# Side-chain swaps in a minibinder against a cyanobacterial PAC domain-containing protein

The target is a PAC domain-containing protein from Cyanobacteriota.

Target sequence: MTSIVKDKSIFHHQATEAEIERYKGLLQTLSDAVDAKVSYVDKNQRYQFVNKQYEHWYETTADQLVGKTVHELMGEEYQQVKPYVESALSGQEVRYDCSLNFTDGQQRYLRITHIPHVSGSGEVVGIFVVCVDITEHKCLEEQLEQLKATEA

Starting binder: SRAEELVDEMARDPERSPEIARELRRELERMYREGRPIEGAETAAFFIRLFARRYADLPLTPEGLAAARRQ

Structure prediction before any mutation:
Amino acid sequence: MTSIVKDKSIFHHQATEAEIERYKGLLQTLSDAVDAKVSYVDKNQRYQFVNKQYEHWYETTADQLVGKTVHELMGEEYQQVKPYVESALSGQEVRYDCSLNFTDGQQRYLRITHIPHVSGSGEVVGIFVVCVDITEHKCLEEQLEQLKATEA
Amino acid sequence: SRAEELVDEMARDPERSPEIARELRRELERMYREGRPIEGAETAAFFIRLFARRYADLPLTPEGLAAARRQ
């Protein structure tokens, strides 16, 4: 009952190996609870963590994705996100929409948020990435705009 | 919000973290099931932002993990 809660000194606490695994497990559990791709890349843009939605999207396992760079995973589509990734690595949280073209001609829209991982020393050591498929939302918006233009 | 309260409770009582995490997961699943994709994106970003702030010193890279293990 008398647990001591550290309010501001968490930044200086050296986590035990068990605590590290517990918090990584927490990240996995929380990120898998939302219908979103969630990942972490280090400052060299290499994936260190991906959630279940990444496995579904790329039809492979997390083990095959961890270690790749954002550029290696996205290929030519990387150019759309490159300036935003670089801005996030400089310490700026960014949110943007991008479109992806699939080989079957389908276009998908993603809303992407990059959240800098800033250490207690103030160094940006990586980025948390949240990516949501908003294709249906975009299609509905376009259909509503078409209907409004027709009725006018 | 309830999710913000749960994250704060985790900070105040680390020994209850597994119990609180299960409750937070249920709350997130409920919110996401009831939300639209845009609301889901905002919800996910909110929780990850809280996680990033709360656990800023968590070693998420092999280098950071190796350094922590040497302690």

All structures and binding outcomes here come from prediction, not from measurement.

## Design 1: alanine 44 to methionine

Introduced into the binder, alanine 44 to methionine gives a greatly improved predicted affinity. In helix 3, Ala44 touches the target's Val34, whereas Met44 reaches its Leu30 and Ser31. The long, flexible side chain may fit this surface better, though contacts also shift elsewhere: binder Tyr32 gains a hydrogen bond to target Gln53. This design becomes the template.

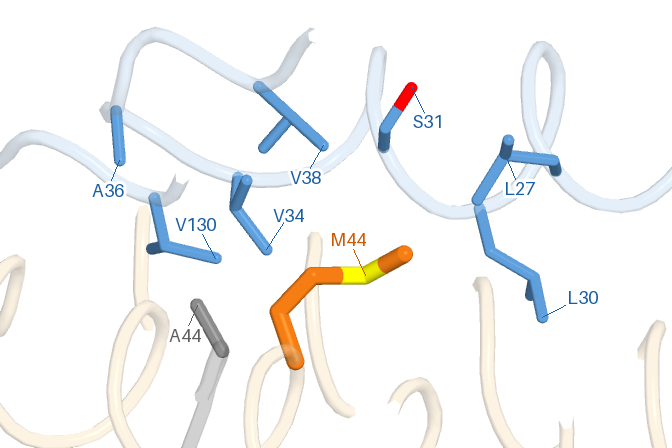
Alanine 44 (old side chain, gray) to methionine (new, orange), with target residues including Leu30, Ser31 and Val34 in blue. The close-ups each come from a single predicted structure, whose polar contacts are dashed; only those that persist from model to model count as bonds in the text.

## Design 2: phenylalanine 51 to leucine

With phenylalanine 51 to leucine, predicted binding holds steady. Phe51, in helix 3, rests against the target's Tyr23, and Leu51 adds its Leu27 and Phe128. This hydrophobic patch apparently does not require an aromatic partner. The template is unchanged.

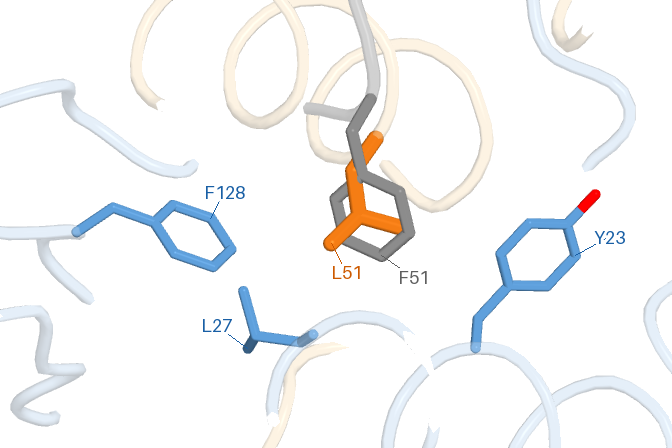
Phenylalanine 51 to leucine, with target Tyr23, Leu27 and Phe128.

## Design 3: glutamate 29 to glycine, arginine 49 to glutamine, alanine 52 to leucine

This variant is predicted to preserve affinity. Gly29, in helix 2, largely gives up the glutamate's contact with target Ala33. In helix 3, Gln49 replaces a salt bridge to target Glu93 with a hydrogen bond, and Leu52 reaches target His117 as well as Phe128. Gains and losses may cancel, and none of the swaps is kept.

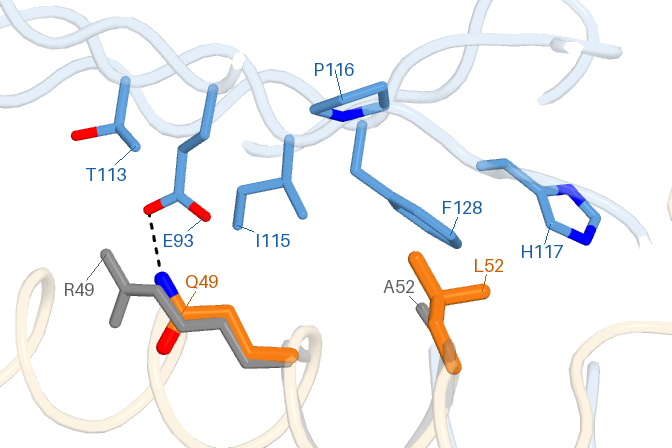
Arginine 49 to glutamine and alanine 52 to leucine, with target Glu93, Ile115, His117 and Phe128.

## Design 4: alanine 41 to valine

The affinity of the alanine 41 to valine variant is estimated to be far below the template's. Both side chains meet target Val132 from helix 3, so that contact does not explain the drop. Branched valine may crowd a close fit, as binder Tyr32 also loses touch with target Val34. Ala41 stays.

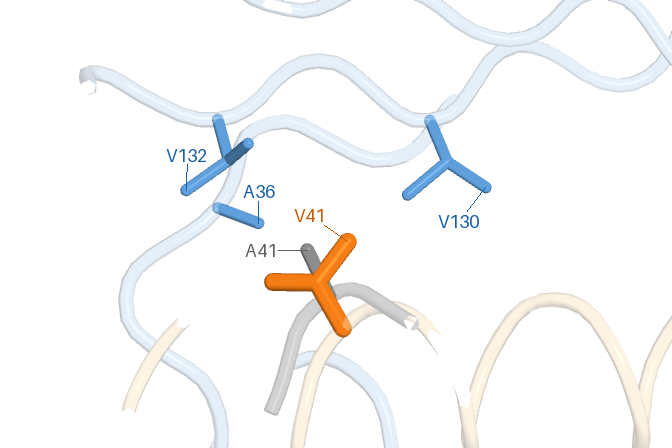
Alanine 41 to valine, with target Ala36, Val130 and Val132.

## Design 5: aspartate 57 to glutamate

Grafting aspartate 57 to glutamate onto the template leaves its predicted grip on the target about the same. Asp57, in the loop after helix 3, hydrogen-bonds to the backbone of target Gly120, which the longer Glu57 only grazes. The bond seems dispensable, but the swap is not adopted.

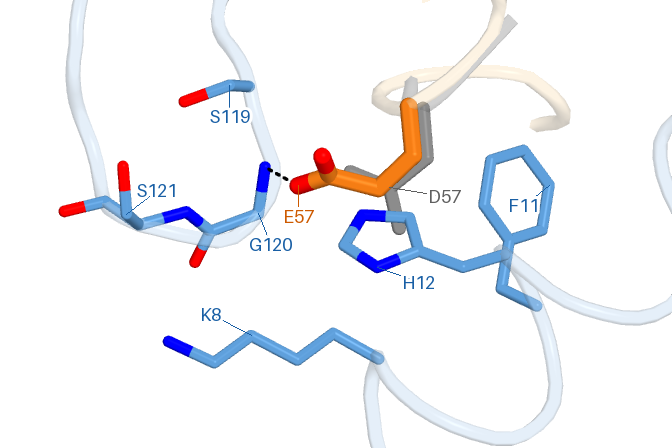
Aspartate 57 to glutamate, with target Ser119, Gly120 and Ser121.

## Design 6: leucine 28 to valine

In prediction, the leucine 28 to valine variant looks like a much worse binder than the template. From helix 2, Leu28 spans the target's Leu30, Ala33 and Val34, while Val28 keeps only Val34. Binder Tyr32 and Pro37 also lose contacts, suggesting that leucine's reach helps seat this region. Leu28 is retained.

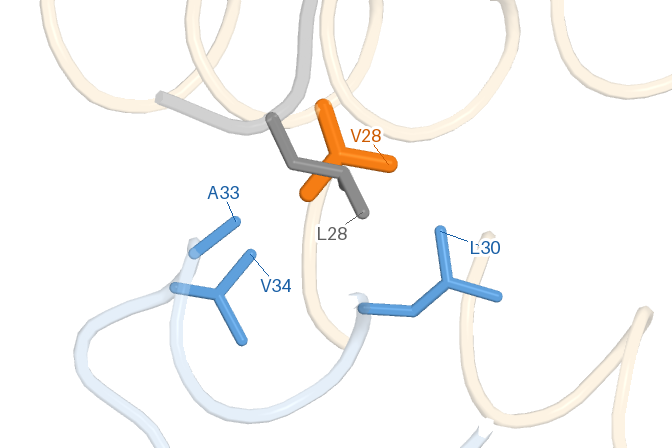
Leucine 28 to valine, with target Leu30, Ala33 and Val34.

## Design 7: leucine 28 to valine, isoleucine 38 to alanine, arginine 49 to leucine

Introduced together, these swaps severely compromise predicted affinity and are discarded. The binder cannot be placed reliably, so its new contacts are unknown. Besides shortening Leu28, the swaps remove two helix 3 side chains: Ile38, which lies against target Ile134 and His137, and Arg49, which pairs with target Glu93. Val28 alone causes a large drop, so the cost of the others is unclear.

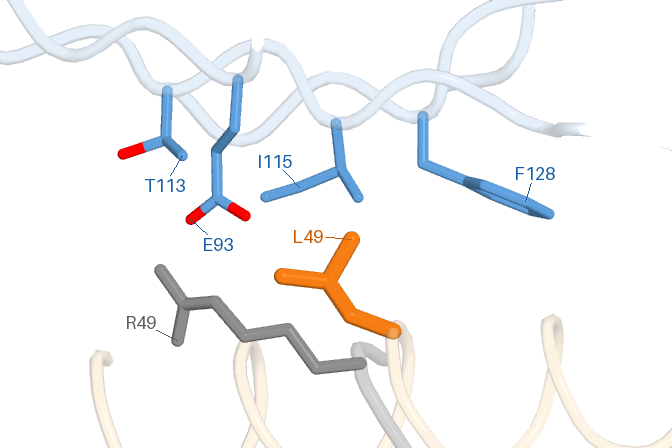
Arginine 49 to leucine, with target Glu93, Thr113 and Ile115.

## Design 8: leucine 24 to alanine, arginine 69 to tryptophan, glutamine 71 to histidine

With these swaps, predicted binding weakens. Ala24, in helix 2, scarcely reaches target Leu30, which the leucine covers. In helix 4, uncharged Trp69 forfeits the salt bridge to target Glu17 and only brushes target Lys24. Terminal His71 loses the glutamine's hydrogen bond to target Gln14. Any of these losses could contribute, and the template stands.

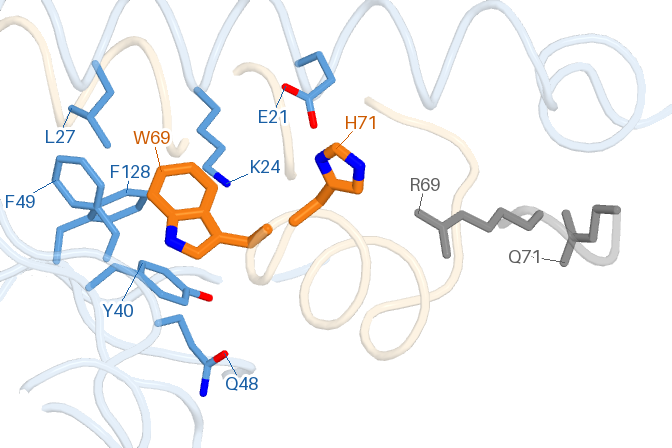
Arginine 69 to tryptophan and glutamine 71 to histidine, with the old binder overlaid on the new pose near target Glu21, Lys24 and Tyr40.

## Design 9: arginine 25 to alanine, proline 37 to histidine, methionine 44 to leucine

This combination is predicted to lower affinity sharply and is dropped. Ala25, in helix 2, loosens the arginine's contact with target Thr29. In helix 3, His37 trades proline's packing against target Asp35 and Val132 for a hydrogen bond to the Asp133 backbone. Leu44 keeps methionine's partners and adds target Val34 and Val38. Broader contact there does not rescue the design, and no single cause is isolated.

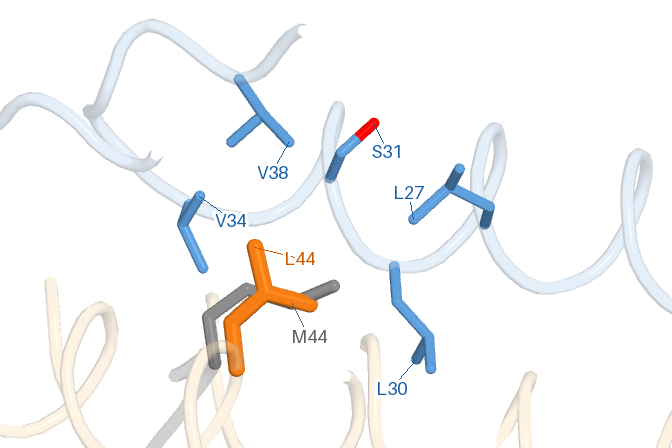
Methionine 44 to leucine, with target Leu30, Ser31, Val34 and Val38.

## Design 10: leucine 58 to tyrosine

The affinity of the leucine 58 to tyrosine variant is estimated to be higher than the template's. Leu58, in the loop, contacts target Ile20 and Tyr23. Tyr58 keeps Ile20, extends to the target's Gln14 and Ala15, and hydrogen-bonds to the Ala15 backbone. A ring with a polar tip plausibly suits this meeting of hydrophobic surface and exposed backbone. Binder Arg54 also gains a salt bridge to target Glu19. This design is the new template.

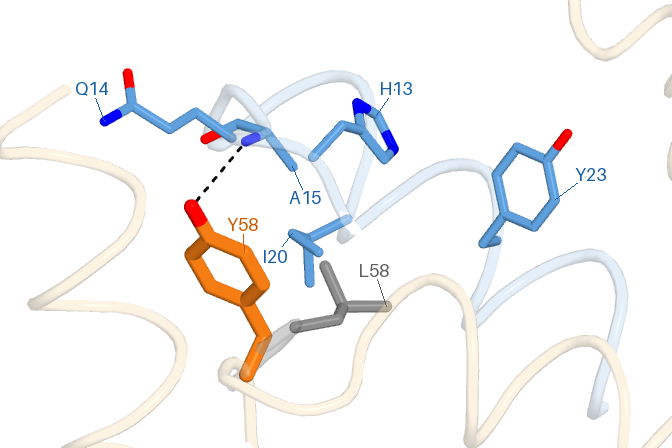
Leucine 58 to tyrosine, with target Gln14, Ala15, Ile20 and Tyr23.

## Design 11: alanine 45 to methionine

Grafting alanine 45 to methionine onto the template leaves its modelled grip essentially unchanged. Ala45, in helix 3, hardly reaches target Ile115, while Met45 lies across the target's Thr113, Ile115 and Val130. Binder Ala41 loses target Val132, which may offset the added packing. The swap is not kept.

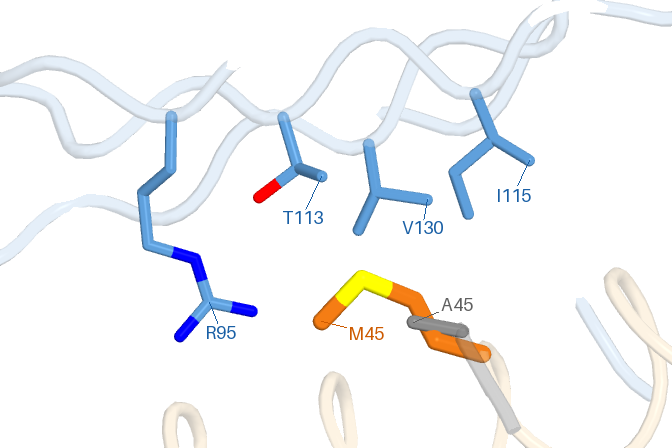
Alanine 45 to methionine, with target Thr113, Ile115 and Val130.

## Design 12: proline 37 to aspartate

The proline 37 to aspartate variant looks, in prediction, like a far worse binder than the template. Pro37 sits against target Asp35 and Val132 at the start of helix 3, whereas Asp37 makes no lasting contact. Losing the rigid, nonpolar ring probably matters, and the new negative charge may be repelled by Asp35. Pro37 stays.

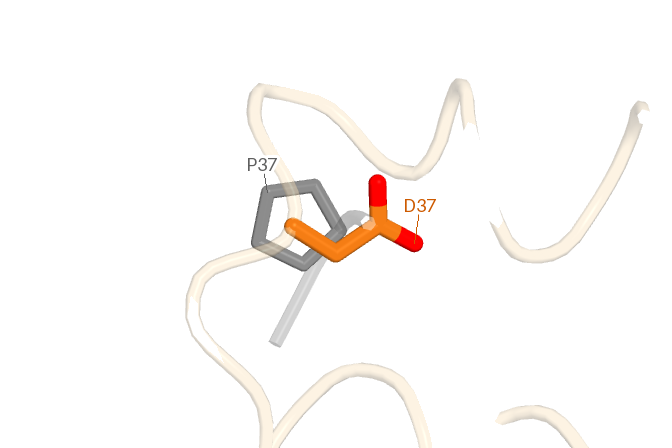
Proline 37 to aspartate, with the old binder overlaid on the new pose and no target residue close enough to draw.

## Design 13: alanine 45 to leucine

Introduced into the binder, alanine 45 to leucine conserves predicted affinity. Like methionine, Leu45 reaches the target's Thr113, Ile115 and Val130, which alanine leaves nearly untouched. This strand surface seems to accept hydrophobic bulk without rewarding it, and the template keeps Ala45.

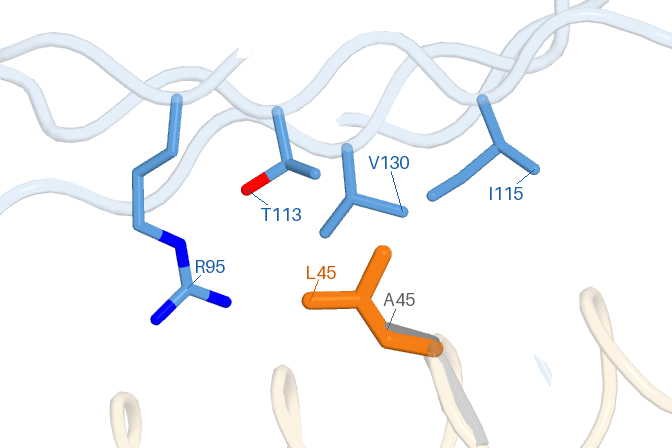
Alanine 45 to leucine, with target Thr113, Ile115 and Val130.

## Design 14: methionine 44 to isoleucine, phenylalanine 51 to isoleucine, tyrosine 58 to methionine

With these swaps, predicted binding weakens greatly. Ile44 leaves target Leu30 and Ser31, touching Val34 and Val130 instead. Ile51 keeps target Tyr23 but exchanges Phe128 for Leu26. Met58 falls back to target Ile20 and Tyr23, without the hydrogen bond to Ala15. That lost bond and the added branching in helix 3 are both plausible causes. None of the swaps is carried forward.

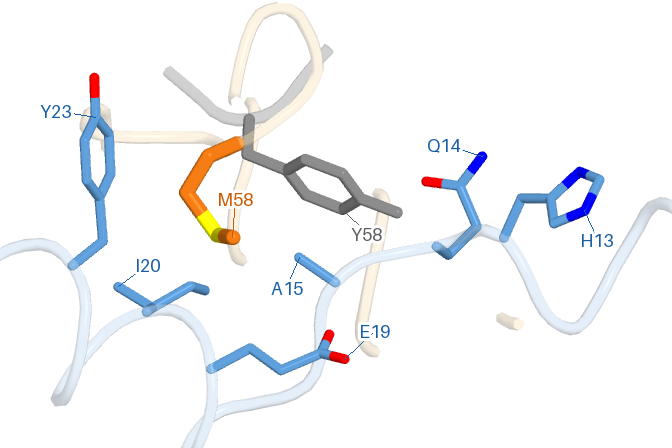
Tyrosine 58 to methionine, with target Gln14, Ala15, Ile20 and Tyr23.

## Design 15: methionine 44 to alanine

The methionine 44 to alanine reversion is predicted to preserve affinity. Ala44 retains target Val34 but gives up Leu30 and Ser31. Given the large gain in design 1, methionine's value appears to depend on context, perhaps shrinking once binder Tyr58 is present. Binder Arg69 also exchanges its salt bridge to target Glu17 for a backbone hydrogen bond with Ala15. The template keeps Met44.

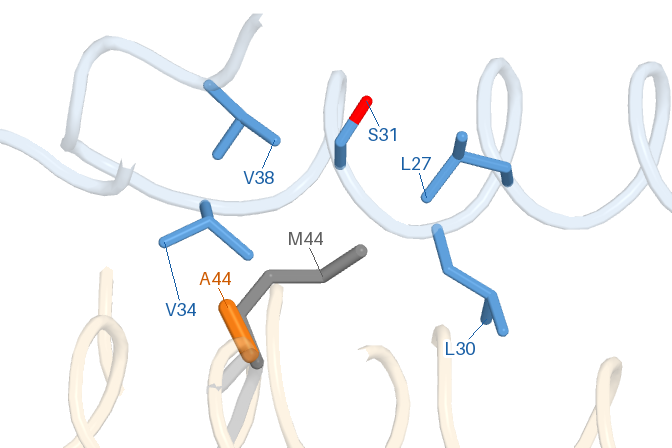
Methionine 44 to alanine, with target Leu30, Ser31 and Val34.

## Design 16: phenylalanine 46 to lysine, isoleucine 48 to alanine, phenylalanine 51 to leucine

This variant's affinity is estimated to exceed the template's. All three positions lie in helix 3, and neither Phe46 nor Lys46 makes steady contact with the target. Ala48 releases target Ile115 but keeps Phe128, while Leu51 adds target Leu27 to Tyr23 and Phe128. Binder Phe47 and Ala52 gain target Leu26 and His117, respectively, so smaller side chains may let the helix settle differently. Leu51 alone is neutral in design 2, and no swap can be credited individually. All three enter the template.

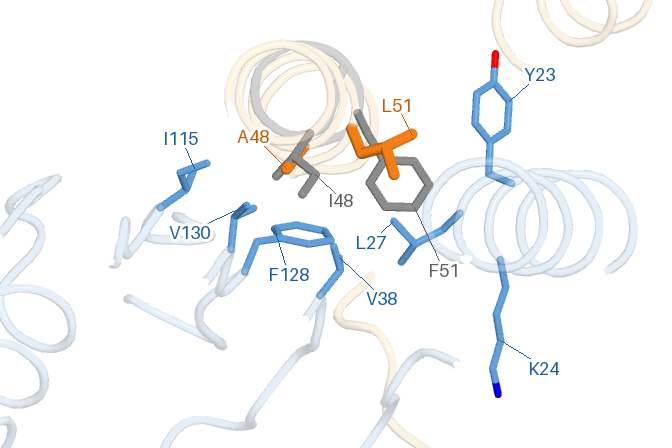
Isoleucine 48 to alanine and phenylalanine 51 to leucine, with target Tyr23, Leu27, Ile115 and Phe128.

## Design 17: methionine 10 to phenylalanine

Grafting methionine 10 to phenylalanine onto the template leaves its expected grip much as it is. Met10, in helix 1, only skims target Leu26, and Phe10 meets it more fully. This contact seems peripheral, and the swap is not adopted.

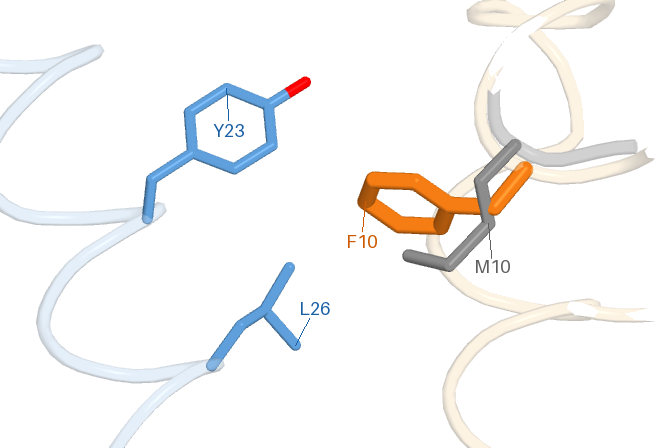
Methionine 10 to phenylalanine, with target Tyr23 and Leu26.

## Design 18: proline 59 to phenylalanine

The proline 59 to phenylalanine variant is modelled as a worse binder than the template. Pro59, in the loop, touches target Val125, whereas Phe59 reaches the target's Tyr23, Lys24, Leu27 and Phe128. However, binder Tyr58 loses its hydrogen bond to target Ala15, and binder Tyr55 and Thr61 lose contacts too. Proline probably holds the loop in a shape that serves these neighbors, and it is retained.

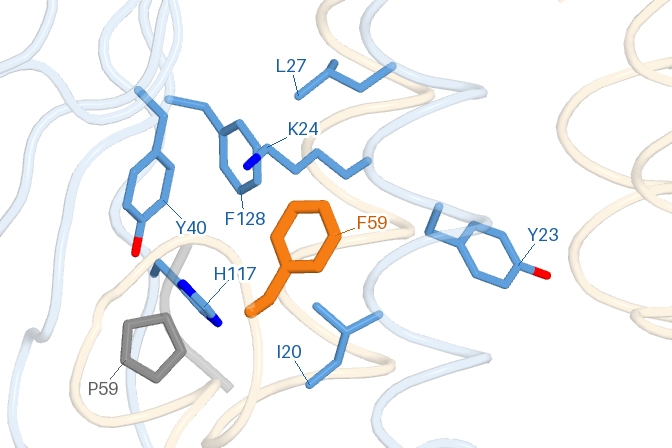
Proline 59 to phenylalanine, with target Tyr23, Lys24, Leu27 and Phe128.

## The final binder and the target's preferences

Design 16 is the best overall, carrying Met44, Lys46, Ala48, Leu51 and Tyr58. Its interface is confidently modelled, and its predicted binding is far better than the starting binder's.

Final binder: SRAEELVDEMARDPERSPEIARELRRELERMYREGRPIEGAETMAKFARLLARRYADYPLTPEGLAAARRQ

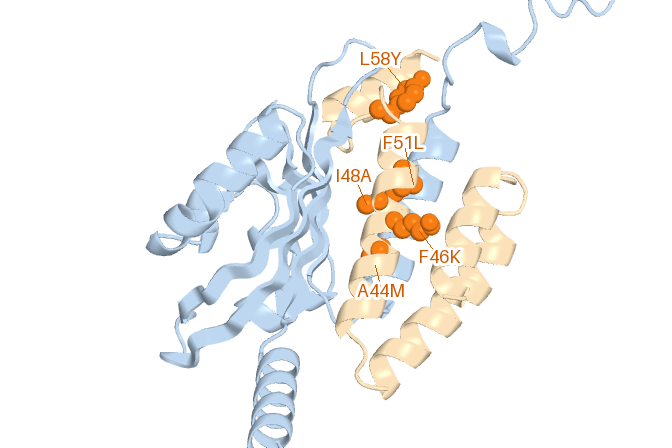
The final complex, with the target in pale blue, the binder in pale orange and side chains that differ from the start as orange spheres.

The predictions favor nonpolar cover over the target's Leu30, Ala33 and Val34, supplied by binder Leu28 and supported by Leu24 and Met44, although methionine's benefit depends on context. Against target Val132, they favor compact Pro37 and Ala41. The patch around target Tyr23, Leu27 and Phe128 accepts leucine or phenylalanine at binder position 51, with the best result when Leu51 accompanies Ala48 and Lys46.

In the binder's loop, they favor Tyr58, which both packs and hydrogen-bonds at target Ala15, next to a rigid Pro59. Binder Glu42, Arg49 and Arg69 form salt bridges with target Arg95, Glu93 and Glu17, respectively, but none is shown to be essential.

Extra bulk at binder positions 10 and 45 brings no predicted gain. The swaps to avoid, on these predictions, are valine at 28 or 41, aspartate at 37 and phenylalanine at 59, whose broader contact comes with losses among its neighbors.